The target is a ferredoxin family protein from Roseibium.

Target sequence: MTLVITSTCIDVKDGICTTVCPVDCIYEGERMFYIHPTECIECGMCESICPVDAIRYADEVEEAQHAFLAINDAAFRDGADTLLEPGGWSKGDEPLKDPPGLATLAEHYLRKDTL

Starting binder: SNLAEAIYRIYANALIRYFERRAKEKGKEISSEALSLMDELIRFMRENAIYLFSPEVKKEIRSYEKKIKKLI

Predicted complex (target, then binder):
């Protein structure tokens, strides 16, 4: 399976996870980082080091965060629903476009945080 | 040190499982040539365990990964 980045990364983008990813499968996006679903080898190092606890094993994602399973995958899909295989992230690469639906999810979580 | 050795083992085991999954998805046994490269990769990682996340070491590991993936 894979690891996925969830809501607490949005607009935080700490980025330390990229320094411990042995296959460079964690890509910078506009508002968060995304983990590539087939480049990931499931080593778990990124989950251990994230200071905002944004990262989960896909099979351990809580129900409230399940939308991020699709979000991390969609970040690597083109308009034909083809999985892009960039081959590894380098610092300074052009950020990925945030996938459709991220703005709505971010609004939802931001409202919860302001209560 | 002990931390570098622990991280090396986690990373190496994850790579072995990854290659095994890729071969299984294709209905193939891993060839002797691929196994030889996997062994060479694991030894390289062990020898460089304190530098595993340096750009130079990661680049070399990715080079092995690409060669192995072509063989499975």
């Amino acid at each position: 399976m894979t690891l996925v980045i969830t809501s607490t990364c949005i607009d935080v983008k700490d980025g330390i996870c990229t320094t411990v990813c042995p296959v460079d499968c964690i890509y910078e996006g506009e508002r968060m980082f995304y983990i590539h679903p087939t480049e990931c080898i499931e080593c778990g190092m990124c989950e251990s080091i994230c200071p905002v606890d944004a990262i989960r094993y896909a099979d351990e994602v809580e129900e409230a965060q399940h939308a991020f399973l699709a979000i991390n995958d969609a970040a690597f899909r083109d308009g034909a629903d083809t999985l892009l295989e960039p081959g590894g992230w380098s610092k300074g690469d052009e950020p990925l476009k945030d996938p459709p639906g991220l703005a709505t999810l971010a609004e939802h979580y931001l409202r919860k945080d302001t209560l | 040190s002990n931390l570098a050795e622990a991280i090396y083992r986690i990373y190496a085991n994850a790579l072995i499982r990854y290659f095994e999954r890729r071969a299984k998805e294709k209905g193939k046994e891993i060839s002797s040539e691929a196994l030889s490269l996997m062994d060479e990769l694991i030894r390289f990682m062990r020898e460089n365990a304190i530098y595993l996340f340096s750009p130079e070491v990661k680049k070399e590991i990715r080079s092995y990964e690409k060669k192995i993936k072509k063989l499975i």

All structures and binding effects here are computed predictions, and none has been tested experimentally.

## Design 1: Y18Q and K58R

What do Y18Q in the binder's first helix and K58R in its third do together?

Result: Predicted affinity falls, and the starting design remains the running best. Y18 had packed against target I41 and hydrogen-bonded to the T38 backbone, while K58 bonded to the C21 backbone and formed a salt bridge with D24. The variant has no reliable pose, and neither mutation can be blamed alone.

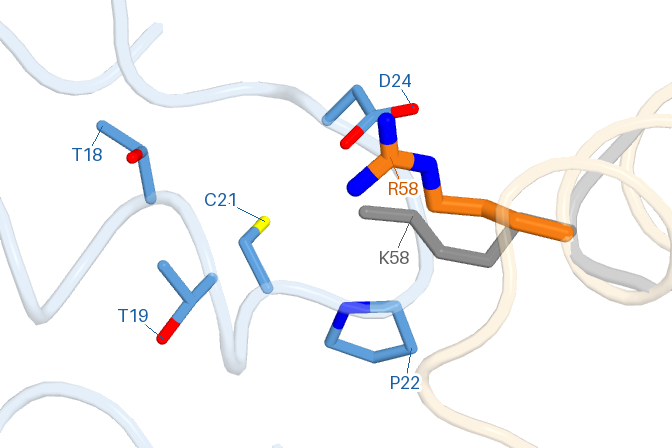
K58R is overlaid on the earlier pose near target C21 and D24, with the old side chain gray, the new one orange and target residues blue. Here and below, any dashes link polar atoms that lie close in one sampled model; the text counts only contacts that most of the models share.

## Design 2: E33K

What if E33K reverses a charge in the binder's second helix?

Result: Predicted affinity rises, making this the running best. E33 had no stable contact, whereas K33 lies against target V23, D24 and G88 and forms a salt bridge with D24, whose negative charge plausibly favors lysine. The pose shifts: binder L37 gains target P22, while the Y18–T38, F53–V20 and K58–D24 links between binder and target disappear.

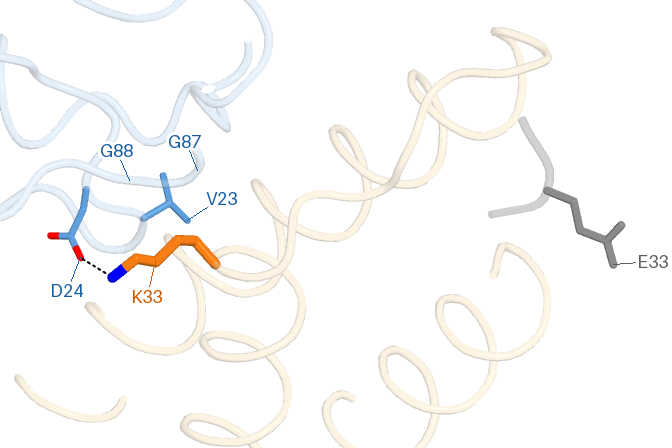
E33K appears near target V23, D24 and G88, with the old binder overlaid on the new pose.

## Design 3: L37M

Can methionine replace leucine in the second helix, as L37M?

Result: Predicted affinity falls sharply. L37 had rested against target P22, and the variant cannot be placed with confidence. Branched leucine may fit here better than flexible methionine.

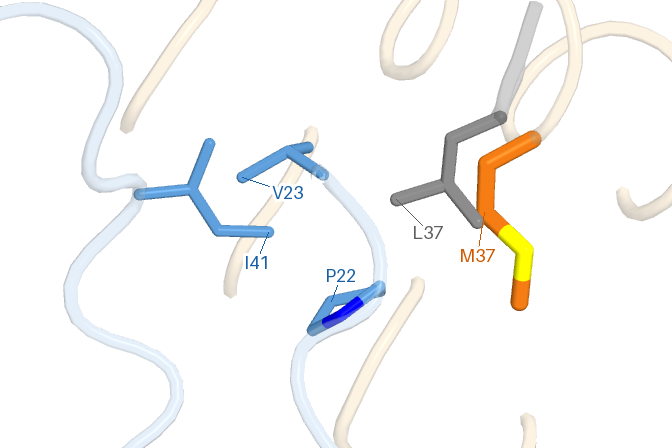
L37M is shown near target P22, V23 and I41.

## Design 4: Y11F, I30L, A34V and K58R

What comes of combining Y11F in the first helix, I30L in a loop, A34V in the second helix and K58R in the third?

Result: Predicted affinity increases, and all four mutations enter the running best. F11 keeps tyrosine's packing on target P22 and C43 and adds M45. Binder L30 and V34 make no lasting contact.

K58 had lost its hold, but R58 hydrogen-bonds to the target backbone at T18, T19 and C21, packs against P22 and D24, and forms a salt bridge with D24. Arginine's broad, charged tip suits several acceptors at once, although no mutation here earns sole credit. As the pose shifts, binder K33 releases V23 and D24, Y18 regains T38 and adds C40, and F53 returns to V20.

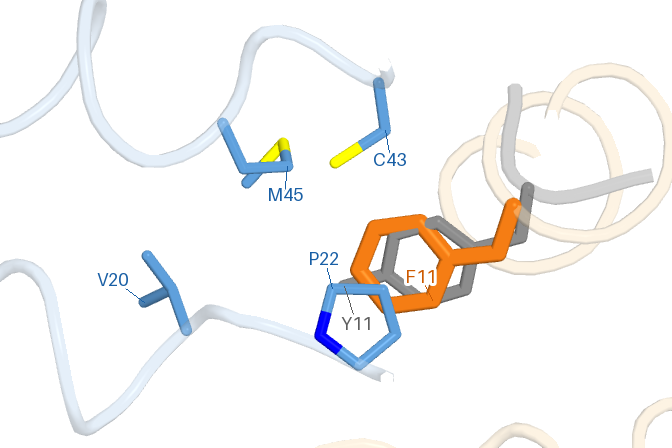
Y11F is shown with target P22, C43 and M45.

## Design 5: L15F

How does an aromatic ring fare in the first helix, with L15F?

Result: The mutation is predicted to weaken binding greatly. L15 had packed against target I41, and no dependable pose emerges with phenylalanine. Greasiness alone seems insufficient, so shape probably matters.

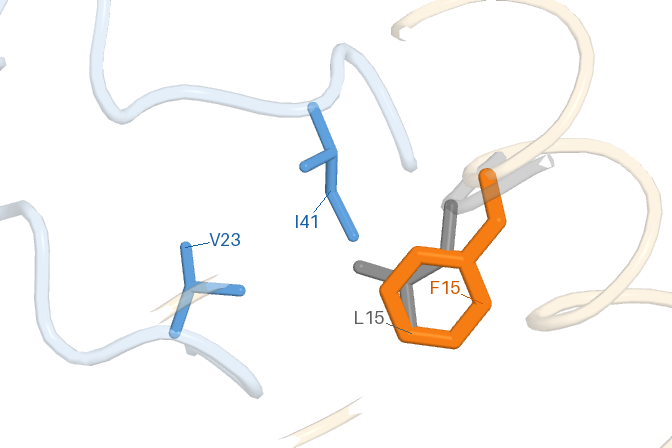
L15F is shown beside target V23 and I41.

## Design 6: R58Y

What happens when R58Y puts tyrosine in the third helix?

Result: Predicted affinity drops steeply, and the pose becomes uncertain. Tyrosine has no positive charge for target D24 and probably cannot reproduce arginine's backbone bonds to T18, T19 and C21.

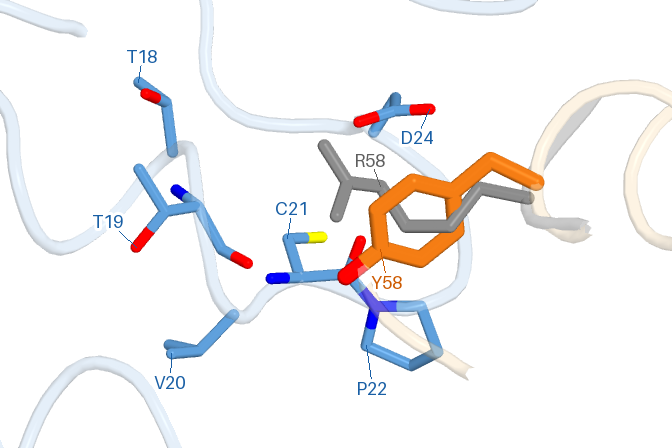
R58Y is overlaid on the earlier pose near target T18, T19, C21 and D24.

## Design 7: F53L, R58W, I61Y and R62N

What about F53L in a loop, together with R58W, I61Y and R62N in the third helix?

Result: There is a large decrease in predicted affinity, with no trustworthy pose. F53 had touched target V20, and I61 only grazed P22 and V23. Both arginines had formed salt bridges with D24, and R62 also bonded to the G87 backbone. Losing both charges is a likely cause, but the mutations cannot be separated.

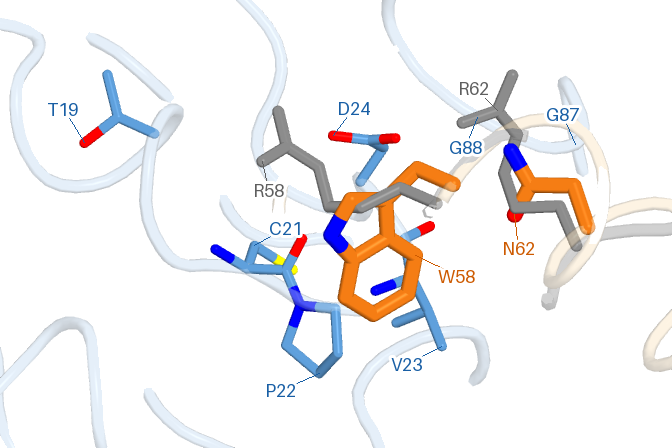
R58W and R62N are overlaid on the earlier pose near target C21, D24 and G87.

## Design 8: L15Q

Does a polar side chain work in the first helix, with L15Q?

Result: Predicted affinity falls a long way, and the binder's placement is unresolved. Glutamine's amide is probably a poor substitute for leucine against the hydrocarbon side chain of target I41.

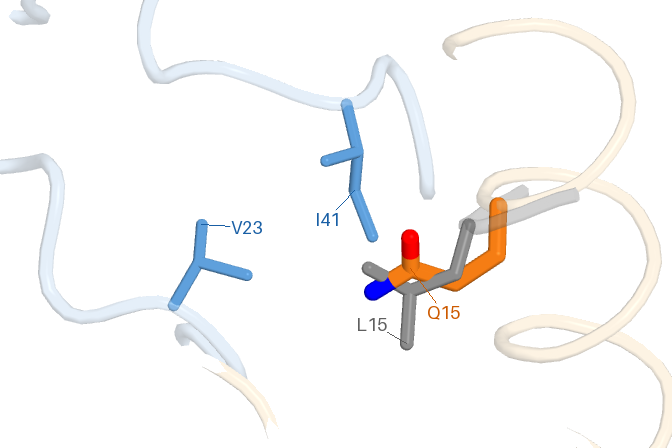
L15Q is shown beside target V23 and I41.

## Design 9: E65D

What does shortening an acidic side chain in the third helix, E65D, do?

Result: The mutation is predicted to strengthen binding and joins the running best. E65 had brushed target V23, E39 and I41, while D65 makes no steady contact. Withdrawing a negative charge from near target E39 might help, but the contacts do not establish why.

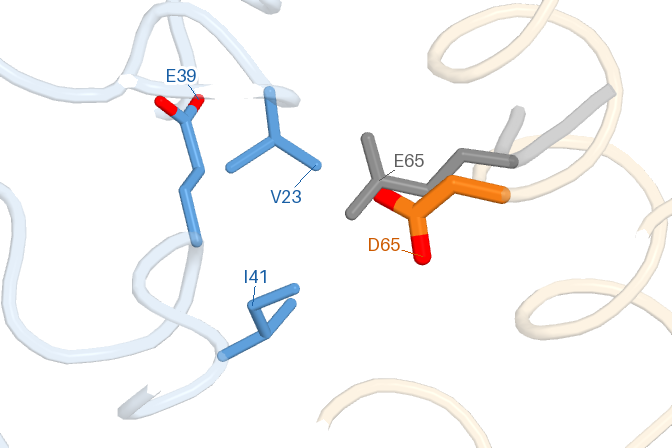
E65D is shown near target V23, E39 and I41.

## Design 10: L15I and R58Y

How does L15I in the first helix combine with R58Y in the third?

Result: Predicted affinity decreases markedly. With no reliable pose, neither L15's packing on target I41 nor R58's network around D24 has a clear replacement. R58Y alone already caused a large predicted loss, so this says little about isoleucine.

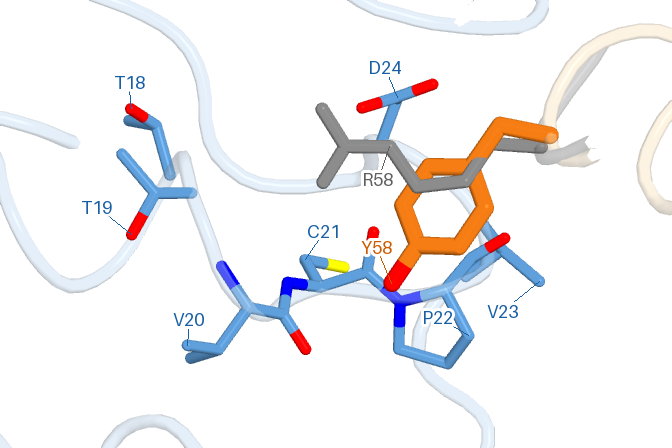
R58Y is overlaid on the earlier pose near target T19, C21 and D24.

## Design 11: K69L

What if K69L removes a charge near the end of the third helix?

Result: Predicted affinity is essentially unchanged, and the running best keeps K69. That lysine only skimmed target T38, and leucine makes no stable contact. Binder K66 gains a contact with target G87, without evident benefit.

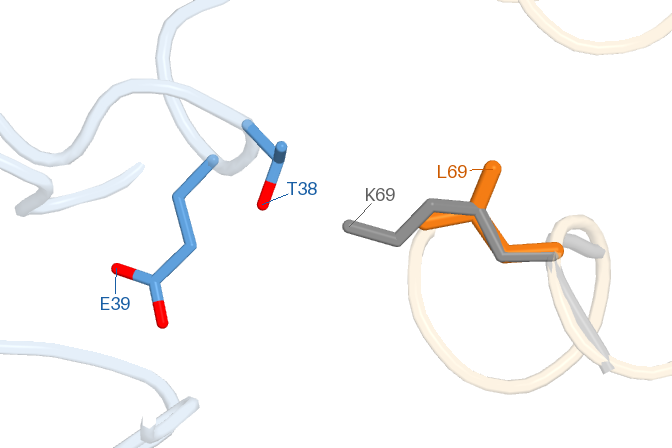
K69L is shown near target T38 and E39.

## Design 12: F53M and R62I

What follows from F53M in a loop and R62I in the third helix?

Result: The pair is predicted to weaken binding substantially. M53 still touches target V20, and I62 still touches V23 and D24. However, position 62 loses its D24 salt bridge, G87 backbone bond and G88 contact, and binder Y18 loses target C40. The missing polar bonds are a plausible cause, though F53M may contribute.

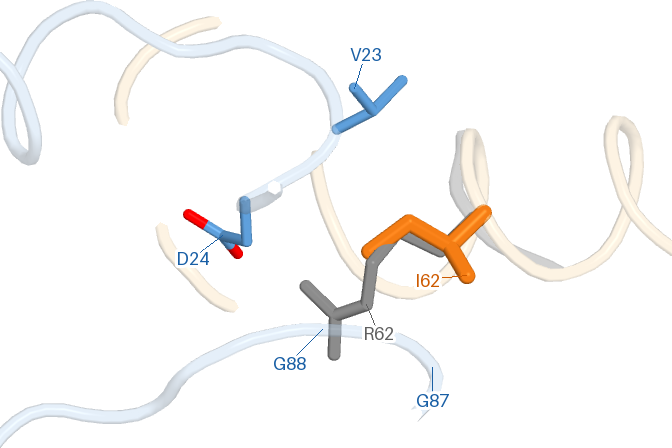
R62I is shown with target V23, D24, G87 and G88.

## Design 13: Y18F

What is the effect of removing one hydroxyl from the first helix, with Y18F?

Result: Predicted affinity plunges, and the pose is in doubt. Y18 had packed against target C40 and I41 and bonded to the T38 backbone. Since the ring remains, the hydroxyl appears important in this pose, although design 2 improved without that bond.

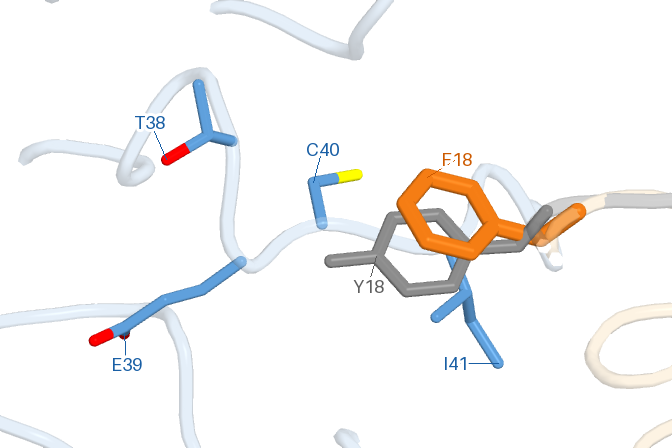
Y18F is shown with target T38, C40 and I41.

## Design 14: R22K, F53M, R58K and R62K

Can lysines replace arginines, with R22K in the first helix and R58K and R62K in the third, alongside loop mutation F53M?

Result: Predicted affinity falls heavily. Binder K22 gains a backbone bond to target T38, and M53 keeps V20. K58 and K62 both retain salt bridges with D24, but K58 loses the backbone bonds to T18 and T19, and K62 loses the one to G87. This suggests that charge alone is not enough, though no mutation is isolated.

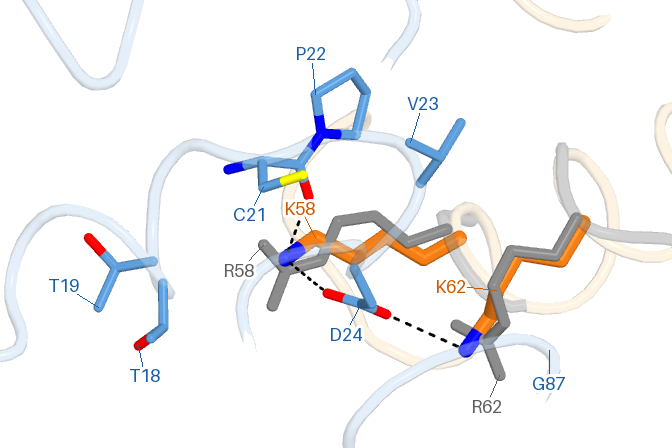
R58K and R62K are shown with target T18, T19, D24 and G87.

## Design 15: I10N

How does asparagine fare early in the first helix, with I10N?

Result: Predicted affinity decreases greatly, and the pose shifts. I10 only lightly touched target C43 and M45, and N10 has no steady contact. So small a contact loss hardly explains the outcome, but asparagine may also destabilize the helix.

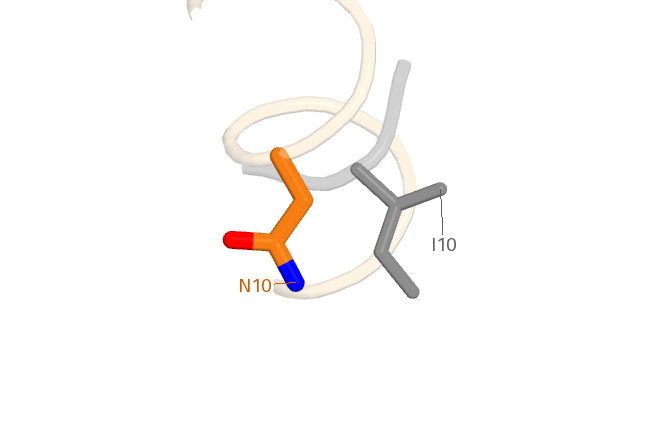
I10N is shown with the old binder overlaid on the new pose and no target residue close enough to draw.

## Design 16: D39E and I50R

What do the binder mutations D39E in the second helix and I50R in a loop do?

Result: Predicted affinity rises, and both enter the running best. Neither position holds a stable contact before or after, so the interface does not explain the gain.

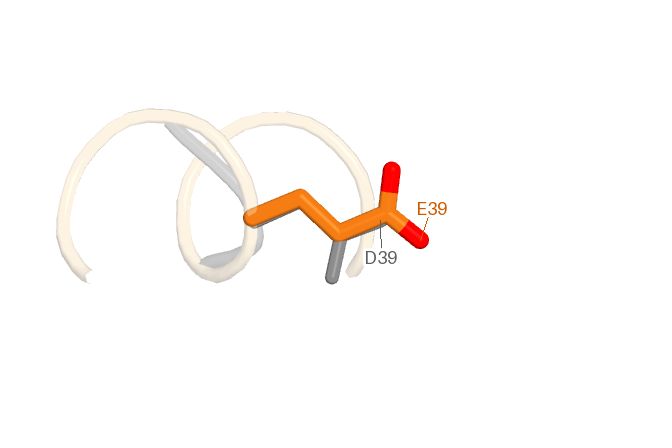
D39E is shown with no target residue close enough to draw.

## Design 17: S32P

What happens when S32P puts proline in the second helix?

Result: Predicted affinity stays about level, and S32 is kept. Neither residue engages the target steadily, which may explain the tolerance.

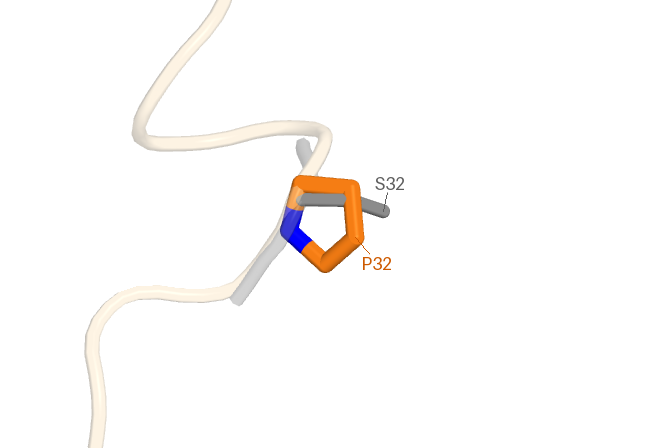
S32P is shown with no target residue close enough to draw.

## What the target wants

Design 16 is best overall, with a confidently modelled interface and much higher predicted affinity than the start. It carries Y11F, I30L, E33K, A34V, D39E, I50R, K58R and E65D.

Final binder: SNLAEAIYRIFANALIRYFERRAKEKGKELSSKVLSLMEELIRFMRENARYLFSPEVRKEIRSYDKKIKKLI

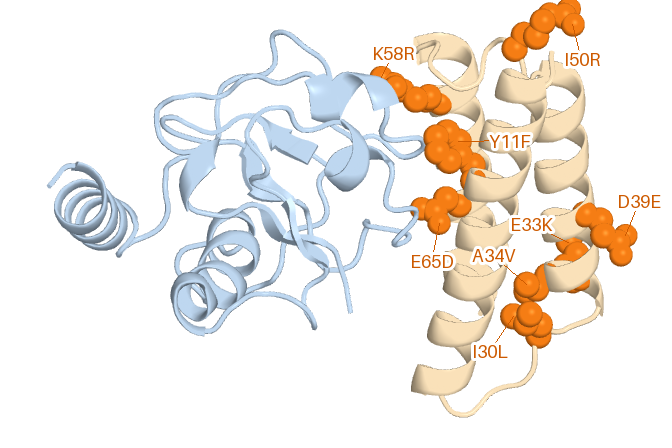
The final complex shows the target in pale blue, the binder in pale orange and the mutated side chains as orange spheres.

The predictions favor a hydrophobic face on the binder's first helix: F11 against target P22, C43 and M45, small A14 against I41 and C43, and leucine at 15 against I41. They favor tyrosine at 18, which both packs and bonds to the target's T38 backbone. Binder R22 also bonds there, R21 pairs with target E42, and F53 covers V20.

Around target D24, the predictions favor arginines at binder positions 58 and 62, which supply both positive charge and hydrogen bonds to the nearby backbone. Every design that replaces either arginine fares much worse, though only R58Y is tested alone.

The predictions also argue against phenylalanine or glutamine at binder position 15, removing the hydroxyl at 18, methionine at 37 and asparagine at 10. Even a chemically conservative mutation can be costly where shape or one hydrogen bond seems to matter.